Scientist: The target is a Streptomyces protein with a resolvase/invertase-type recombinase catalytic domain. The site is mostly helical, and the binder is a nanobody.

Target sequence: MATPPRLAYGYLRVLPGMGIQDVLRVQRDLVVFAEENGLVLADVFVEAKWQQLKAWQEVVTHCHTKNVANVVMPSPQHLHQIPVLAGIMRDEVEREIGGTLWLVEPLGQNAPAGQEAGRDR

Starting binder: QVQLVETGGGLVQPGGSLRLSCTASGFAVSDYTMNWVRQAPGKGLEWLSGIRWKGGIQYYADSVKGRFTISRDNAKNTLYLQMNSLQPDDTAVYFCARLAYRLIQLYLDYWGQGTQVTVSS

Modelled complex:
């Protein structure tokens, strides 16, 4: 089967302490990661205010209306600041978008149940 | 229509064991991350454990890690909490709760009535 380029959207939040140089670096990291994994970034959505979810709503809408099944984020902190909740959030995000969530910096190793629970909190 | 019913609480001596059950109706426990939470007298809610819908990955709070085991039986639509080495400060009302997700946010949307666990000599 021919494997056409897989489209993806990038998503990042401006986390506390991120300046403009950090946002630019993170955007470059998303592009590099996508290319390394056979993904083509169609757009990158930035949540400028952590309390607003407008950019995320746009990502979800575009995934469904444009049939894009991939979203790329920089790291688990863009899901949730508590690691165990970021892991749970990953599963829910994949169900919501109907596809795959890619993390440039992955969640900690998927260790056997119970061994990393305290560190993933 | 959604209902969670906890059973299995009671009076137990220090060092004893109990197994709590939570029977769900109106949804499949296999479709949601399910949780145990407790409330000790005069205190706030304390999250204890969760089991993810995807892969059944288990998470524990440090306070119960190694003593409590969460599990589920999808055929019986039932969540369990095996509690070992119980001490007086485990005395609380124990609830099971369903984790809801909406727009990159997590919250517990349905709770049972709770079951009392009392650890006393």

Colleague: All structures and outcomes here are computed predictions, not measurements. Numbering runs sequentially along each chain, without an antibody scheme.

Scientist: In the binder's CDR2, Trp53 lies against target Asp91 and Arg95 and hydrogen-bonds to Glu92. Does W53K bind more tightly or more loosely than the start?

Colleague: More loosely, the predictions say, so the start remains our best design, the incumbent. No reliable pose emerges; lysine probably cannot replace the ring's broad surface.

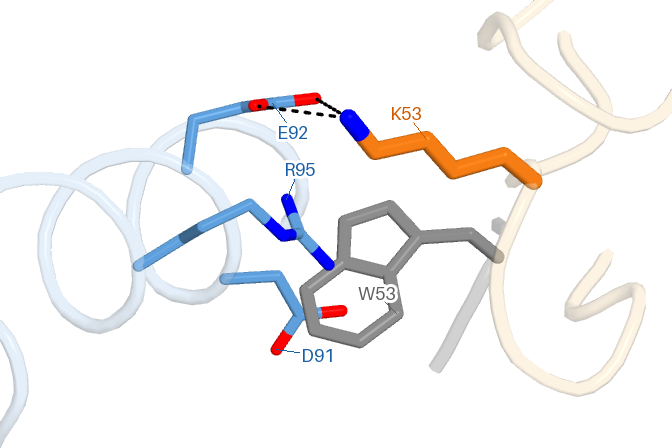
W53K beside target Asp91, Glu92 and Arg95, with the old side chain gray, the new orange and the target's residues blue. Dashes in these pictures mark polar contacts in a single prediction; the discussion ignores those that don't recur across predictions.

Scientist: Asp31 has a backbone hydrogen bond to target Arg95, Tyr101 covers target Met89, Glu92, Val93 and Glu96, and Leu106 meets target Leu85, Ile88 and Met89. Weaker or stronger with D31L, Y101K and L106V?

Colleague: Far weaker in prediction, with no dependable pose. No single change can be blamed.

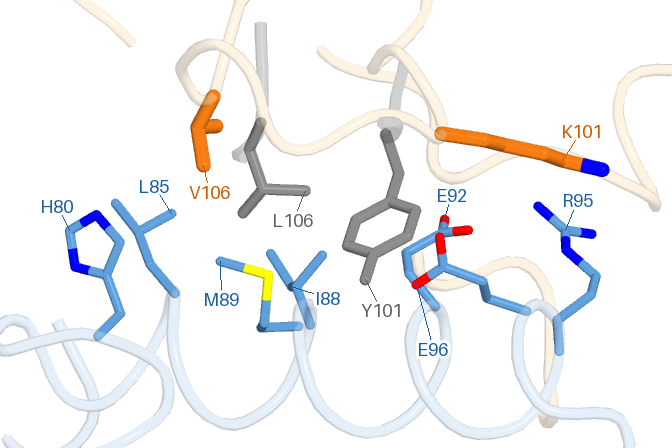
L106V and Y101K laid onto the earlier pose, near target Ile88, Met89 and Glu96.

Scientist: In CDR3, Leu103 rests on target Gln57. Is L103D predicted to improve on the incumbent?

Colleague: Yes, and this candidate takes over. Asp103 hydrogen-bonds to Gln57, which may outweigh the like charge of target Glu96 nearby.

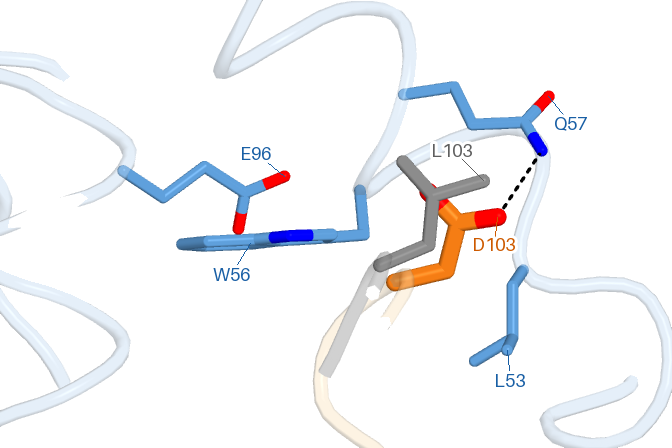
L103D near target Gln57 and Glu96.

Scientist: Gly55 has no steady contact, Ile104 sits against target Trp56, Met89 and Val93, and Leu106 retains its hydrophobic partners. I can only afford improvements. Does G55Y with I104N and L106Y qualify?

Colleague: It doesn't; predicted binding falls sharply, and the pose is uncertain. Polarity or bulk may disrupt the hydrophobic patch, but the effects are inseparable.

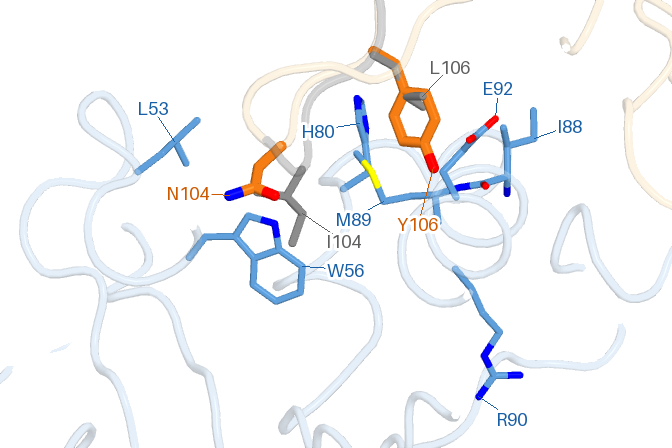
I104N and L106Y laid onto the earlier pose, near target Trp56, Ile88 and Met89.

Scientist: In CDR2, Arg52 touches target Ile88 and forms a salt bridge with Asp91. Tighter or looser with R52Y?

Colleague: Looser, as modelled. Tyrosine touches both and hydrogen-bonds to Asp91, but the binder shifts and its Lys54 loses a salt bridge to target Glu94. The ring may fit awkwardly.

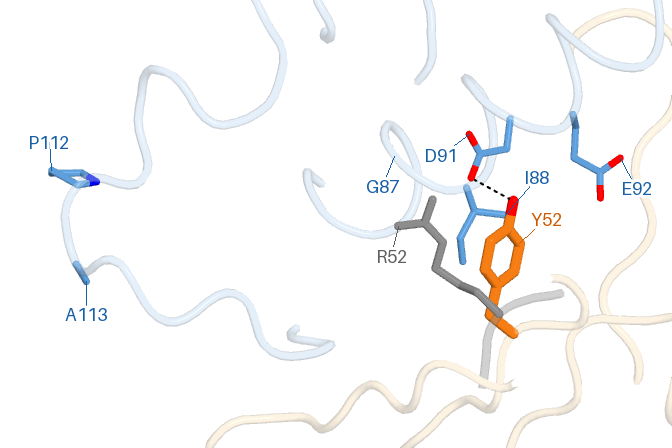
R52Y near target Ile88 and Asp91.

Scientist: Asp31 and Ile104 make backbone hydrogen bonds to target Arg95 and Arg13 respectively, while Gly55 has no steady partner. Weaker or stronger with D31S, G55A and I104A?

Colleague: Predicted weaker. Ser31 keeps its bond and Ala55 stays free, while Ala104, in a shifted pose, reaches only target Leu53. Lost hydrophobic packing is a plausible cause, though not isolated.

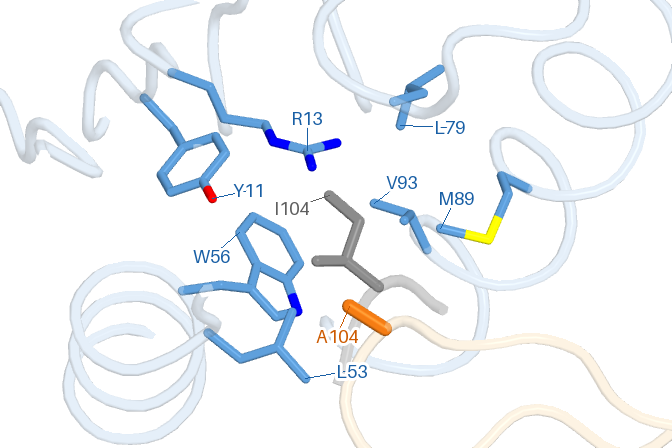
I104A near target Leu53, Trp56 and Met89.

Scientist: Tyr59 in CDR2 leans on target Ile88 and Pro112. Is Y59S a predicted improvement?

Colleague: No, roughly equal, so tyrosine stays. The pose moves and serine only grazes target Val84, suggesting the ring contributes little in this incumbent.

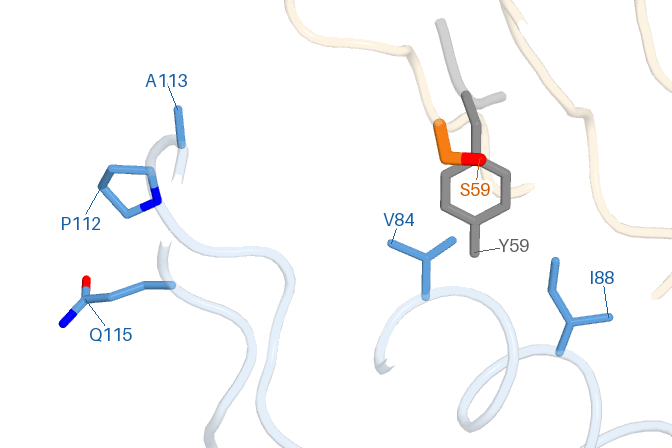
Y59S near target Val84, Ile88 and Pro112.

Scientist: Tyr101 lies along the target helix and hydrogen-bonds to its Glu96. Does Y101Q make my budget?

Colleague: No, computed binding drops steeply, without a trustworthy pose. Glutamine is polar but presumably lacks the necessary flat surface.

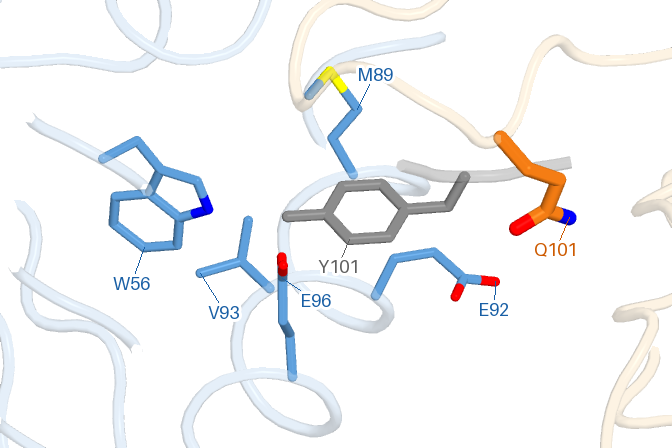
Y101Q near target Met89, Glu92, Val93 and Glu96.

Scientist: Back to Ile104, against target Trp56, Met89 and Val93. Does I104E bind more tightly or more loosely?

Colleague: Far more loosely, by prediction, and its placement is unresolved. Burying a charge among those hydrophobic residues is probably costly.

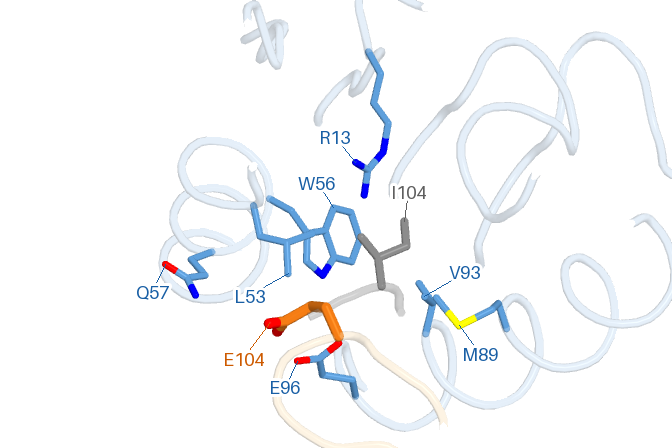
I104E near target Trp56, Met89 and Val93.

Scientist: Arg52 still touches target Ile88 and pairs with Asp91. Weaker or stronger with R52S?

Colleague: Predicted stronger, so the incumbent now carries R52S and L103D. Serine hydrogen-bonds to Asp91, and its small size may let the binder resettle: Thr33 gains a hydrogen bond to target Glu92, and framework Trp47 reaches target Val84 and Ile88.

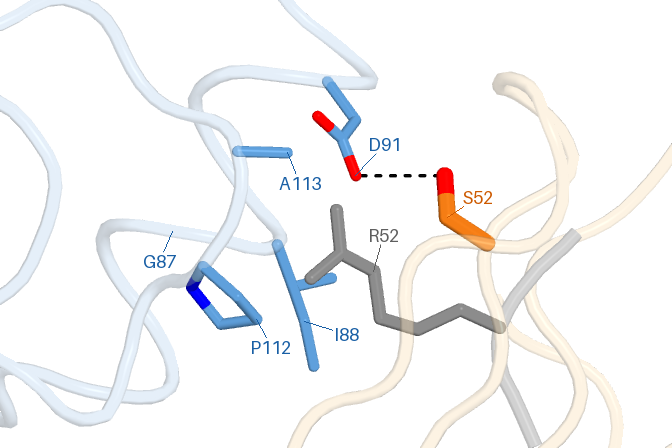
R52S near target Ile88 and Asp91.

Scientist: Tyr101 still covers target Met89, Glu92, Val93 and Glu96. Is Y101L expected to be better?

Colleague: No, a large step backward. Leucine touches the same residues but cannot hydrogen-bond to Glu96, and binder Trp53 loses its bond to Glu92. Hydrophobic contact alone seems insufficient.

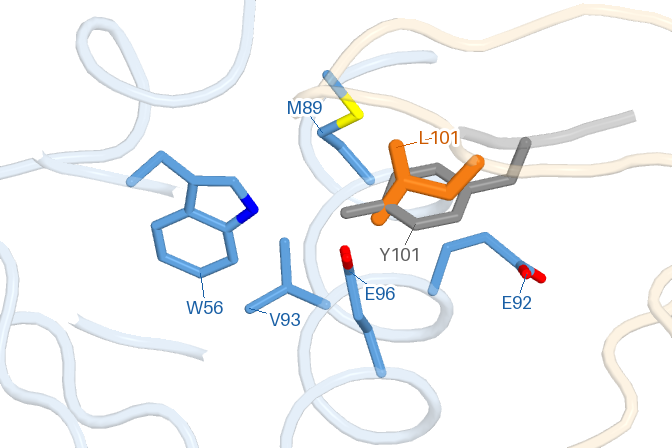
Y101L near target Met89, Glu92, Val93 and Glu96.

Scientist: Tyr59 now contacts target Val84, Gly87, Ile88 and Pro112, hydrogen-bonding to Asp91 and the Gly87 backbone. Does Y59M qualify as an improvement?

Colleague: It doesn't; modelled binding goes down. Methionine keeps Val84 and Ile88 but neither hydrogen bond. Tyrosine apparently matters more in this pose.

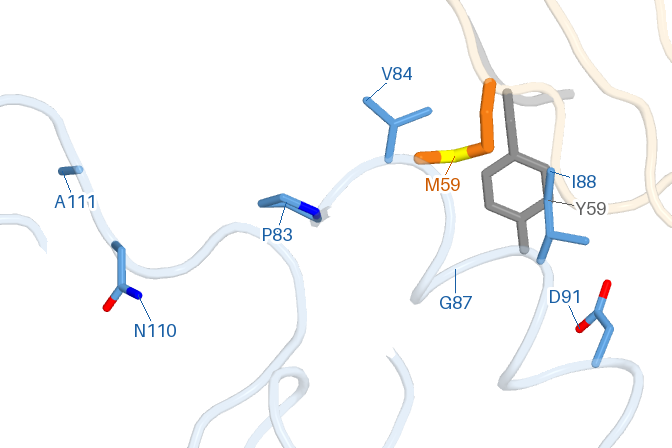
Y59M near target Val84, Gly87, Ile88 and Asp91.

Scientist: Ile57 touches target Pro112, Asp103 bonds to target Gln57, and Leu106 meets target Ile88 and Met89. Tighter or looser with I57E, D103N and L106G?

Colleague: Much looser in prediction, with no credible pose. Glycine removes a hydrophobic side chain, but any of the changes could contribute.

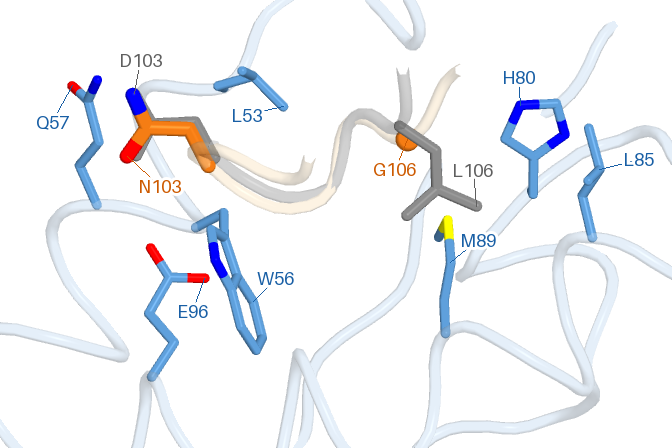
D103N and L106G near target Gln57, Leu85 and Met89.

Scientist: Tyr59 keeps its bonds to target Gly87 and Asp91. Weaker or stronger with Y59R?

Colleague: Far weaker, as computed. Arginine keeps the Gly87 bond and forms a salt bridge with Asp91, so its own contacts don't explain the drop. Packing lost by binder Trp53 and Leu106 may contribute.

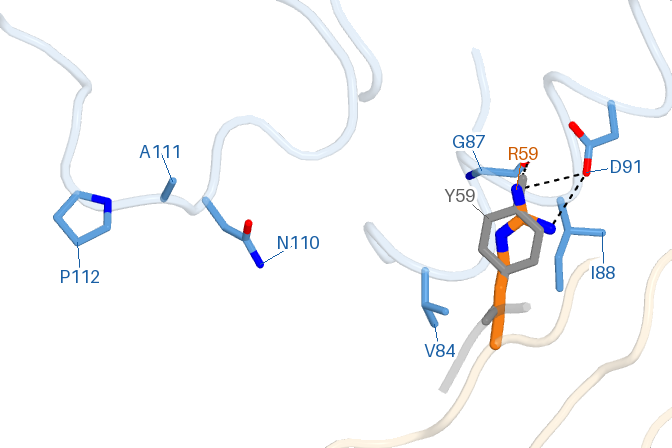
Y59R near target Gly87, Ile88 and Asp91.

Scientist: Ile57 in CDR2 rests on Pro112 in a target loop. Is I57L a predicted improvement?

Colleague: No, about level, so it isn't kept. Leucine adds target Gln115 and its neighbours gain backbone hydrogen bonds to that stretch, but binder Leu106 loses target Ile88, perhaps cancelling the gain.

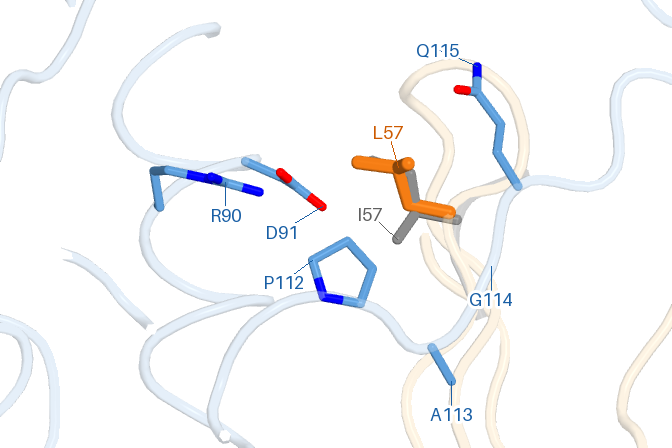
I57L near target Pro112 and Gln115.

Scientist: Y59E replaces the ring spanning target Val84, Gly87, Ile88 and Pro112. Does it earn a place in my budget?

Colleague: No, expected binding falls a long way, and no pose is convincing. Glutamate loses the ring and may be repelled by target Asp91.

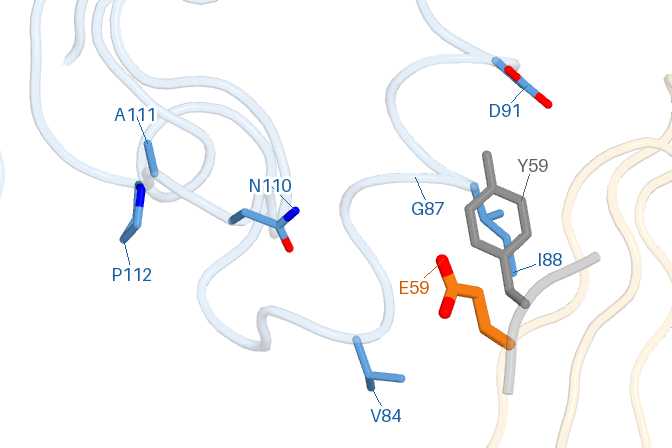
Y59E near target Gly87, Ile88 and Asp91.

Scientist: Ile57 contacts target Pro112, which binder Gln58 just brushes, and Ile104 now meets target Trp56, Leu79, Met89 and Val93. Tighter or looser with I57R, Q58T and I104L?

Colleague: Predicted tighter, and all three enter the incumbent. In a shifted pose, Arg57 forms a salt bridge with target Asp91, despite target Arg90 nearby. Thr58 makes only glancing contacts, and Leu104 fits against target Tyr11, Leu53, Trp56 and Met89. The bridge or the repacking may help, but neither is isolated.

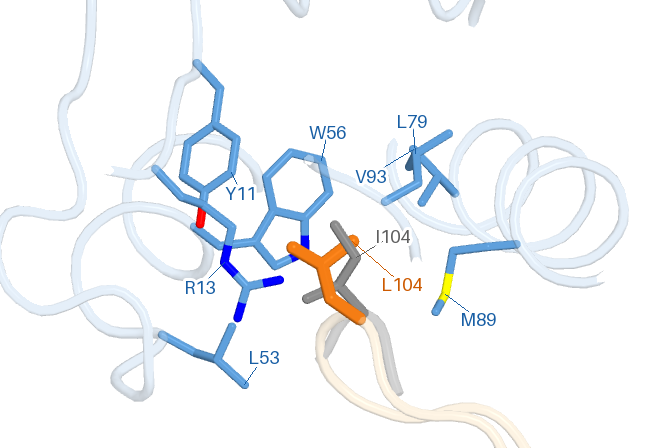
I104L near target Tyr11, Leu53, Trp56 and Met89.

Scientist: Here Tyr101 retains its helix contacts and its bond to target Glu96. Is Y101L weaker or stronger in this incumbent?

Colleague: Again predicted far weaker. Leucine keeps the packing partners, but the hydrogen bond goes and the pose moves. With the glutamine result, this suggests ring and hydroxyl work together.

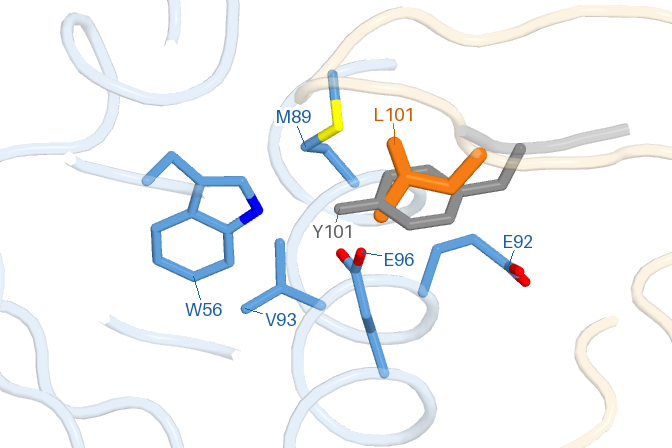
Y101L near target Trp56, Met89 and Glu96.

Scientist: Which candidate is best overall?

Colleague: The one carrying R52S, I57R, Q58T, L103D and I104L. It is predicted to bind far better than the start, with moderate confidence in its interface.

Its sequence: QVQLVETGGGLVQPGGSLRLSCTASGFAVSDYTMNWVRQAPGKGLEWLSGISWKGGRTYYADSVKGRFTISRDNAKNTLYLQMNSLQPDDTAVYFCARLAYRDLQLYLDYWGQGTQVTVSS

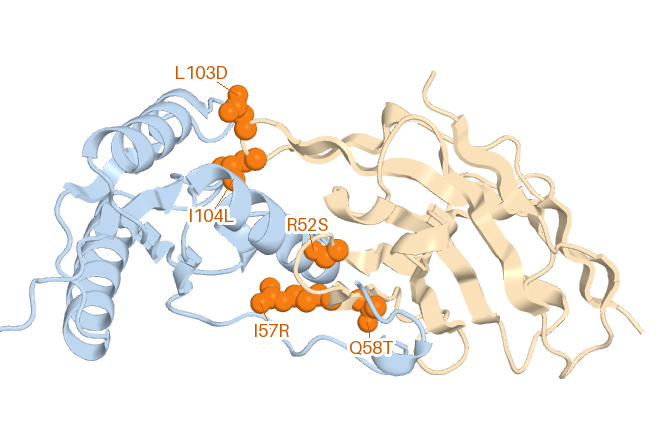
The whole final complex, target pale blue and binder pale orange, with side chains that differ from the start as orange spheres.

Scientist: So what does this target want from a binder?

Colleague: The predictions favor hydrophobic packing bordered by hydrogen bonds. In CDR3, that means Tyr101 along the helix bearing target Met89 and Glu96, leucine or isoleucine at 104 against target Trp56, and Asp103 bonding to target Gln57. Leu106 probably helps too, though it never changes alone.

In CDR2, they favor Trp53, a small polar residue at 52 and, alongside that serine, Tyr59, all gathered around target Asp91. Arg57 fits there as part of a combined change.

They disfavor bulk at 52, a negative charge at 104 and probably small or polar residues there, and replacing the tyrosines once they are hydrogen-bonded, even with residues that preserve many of the contacts.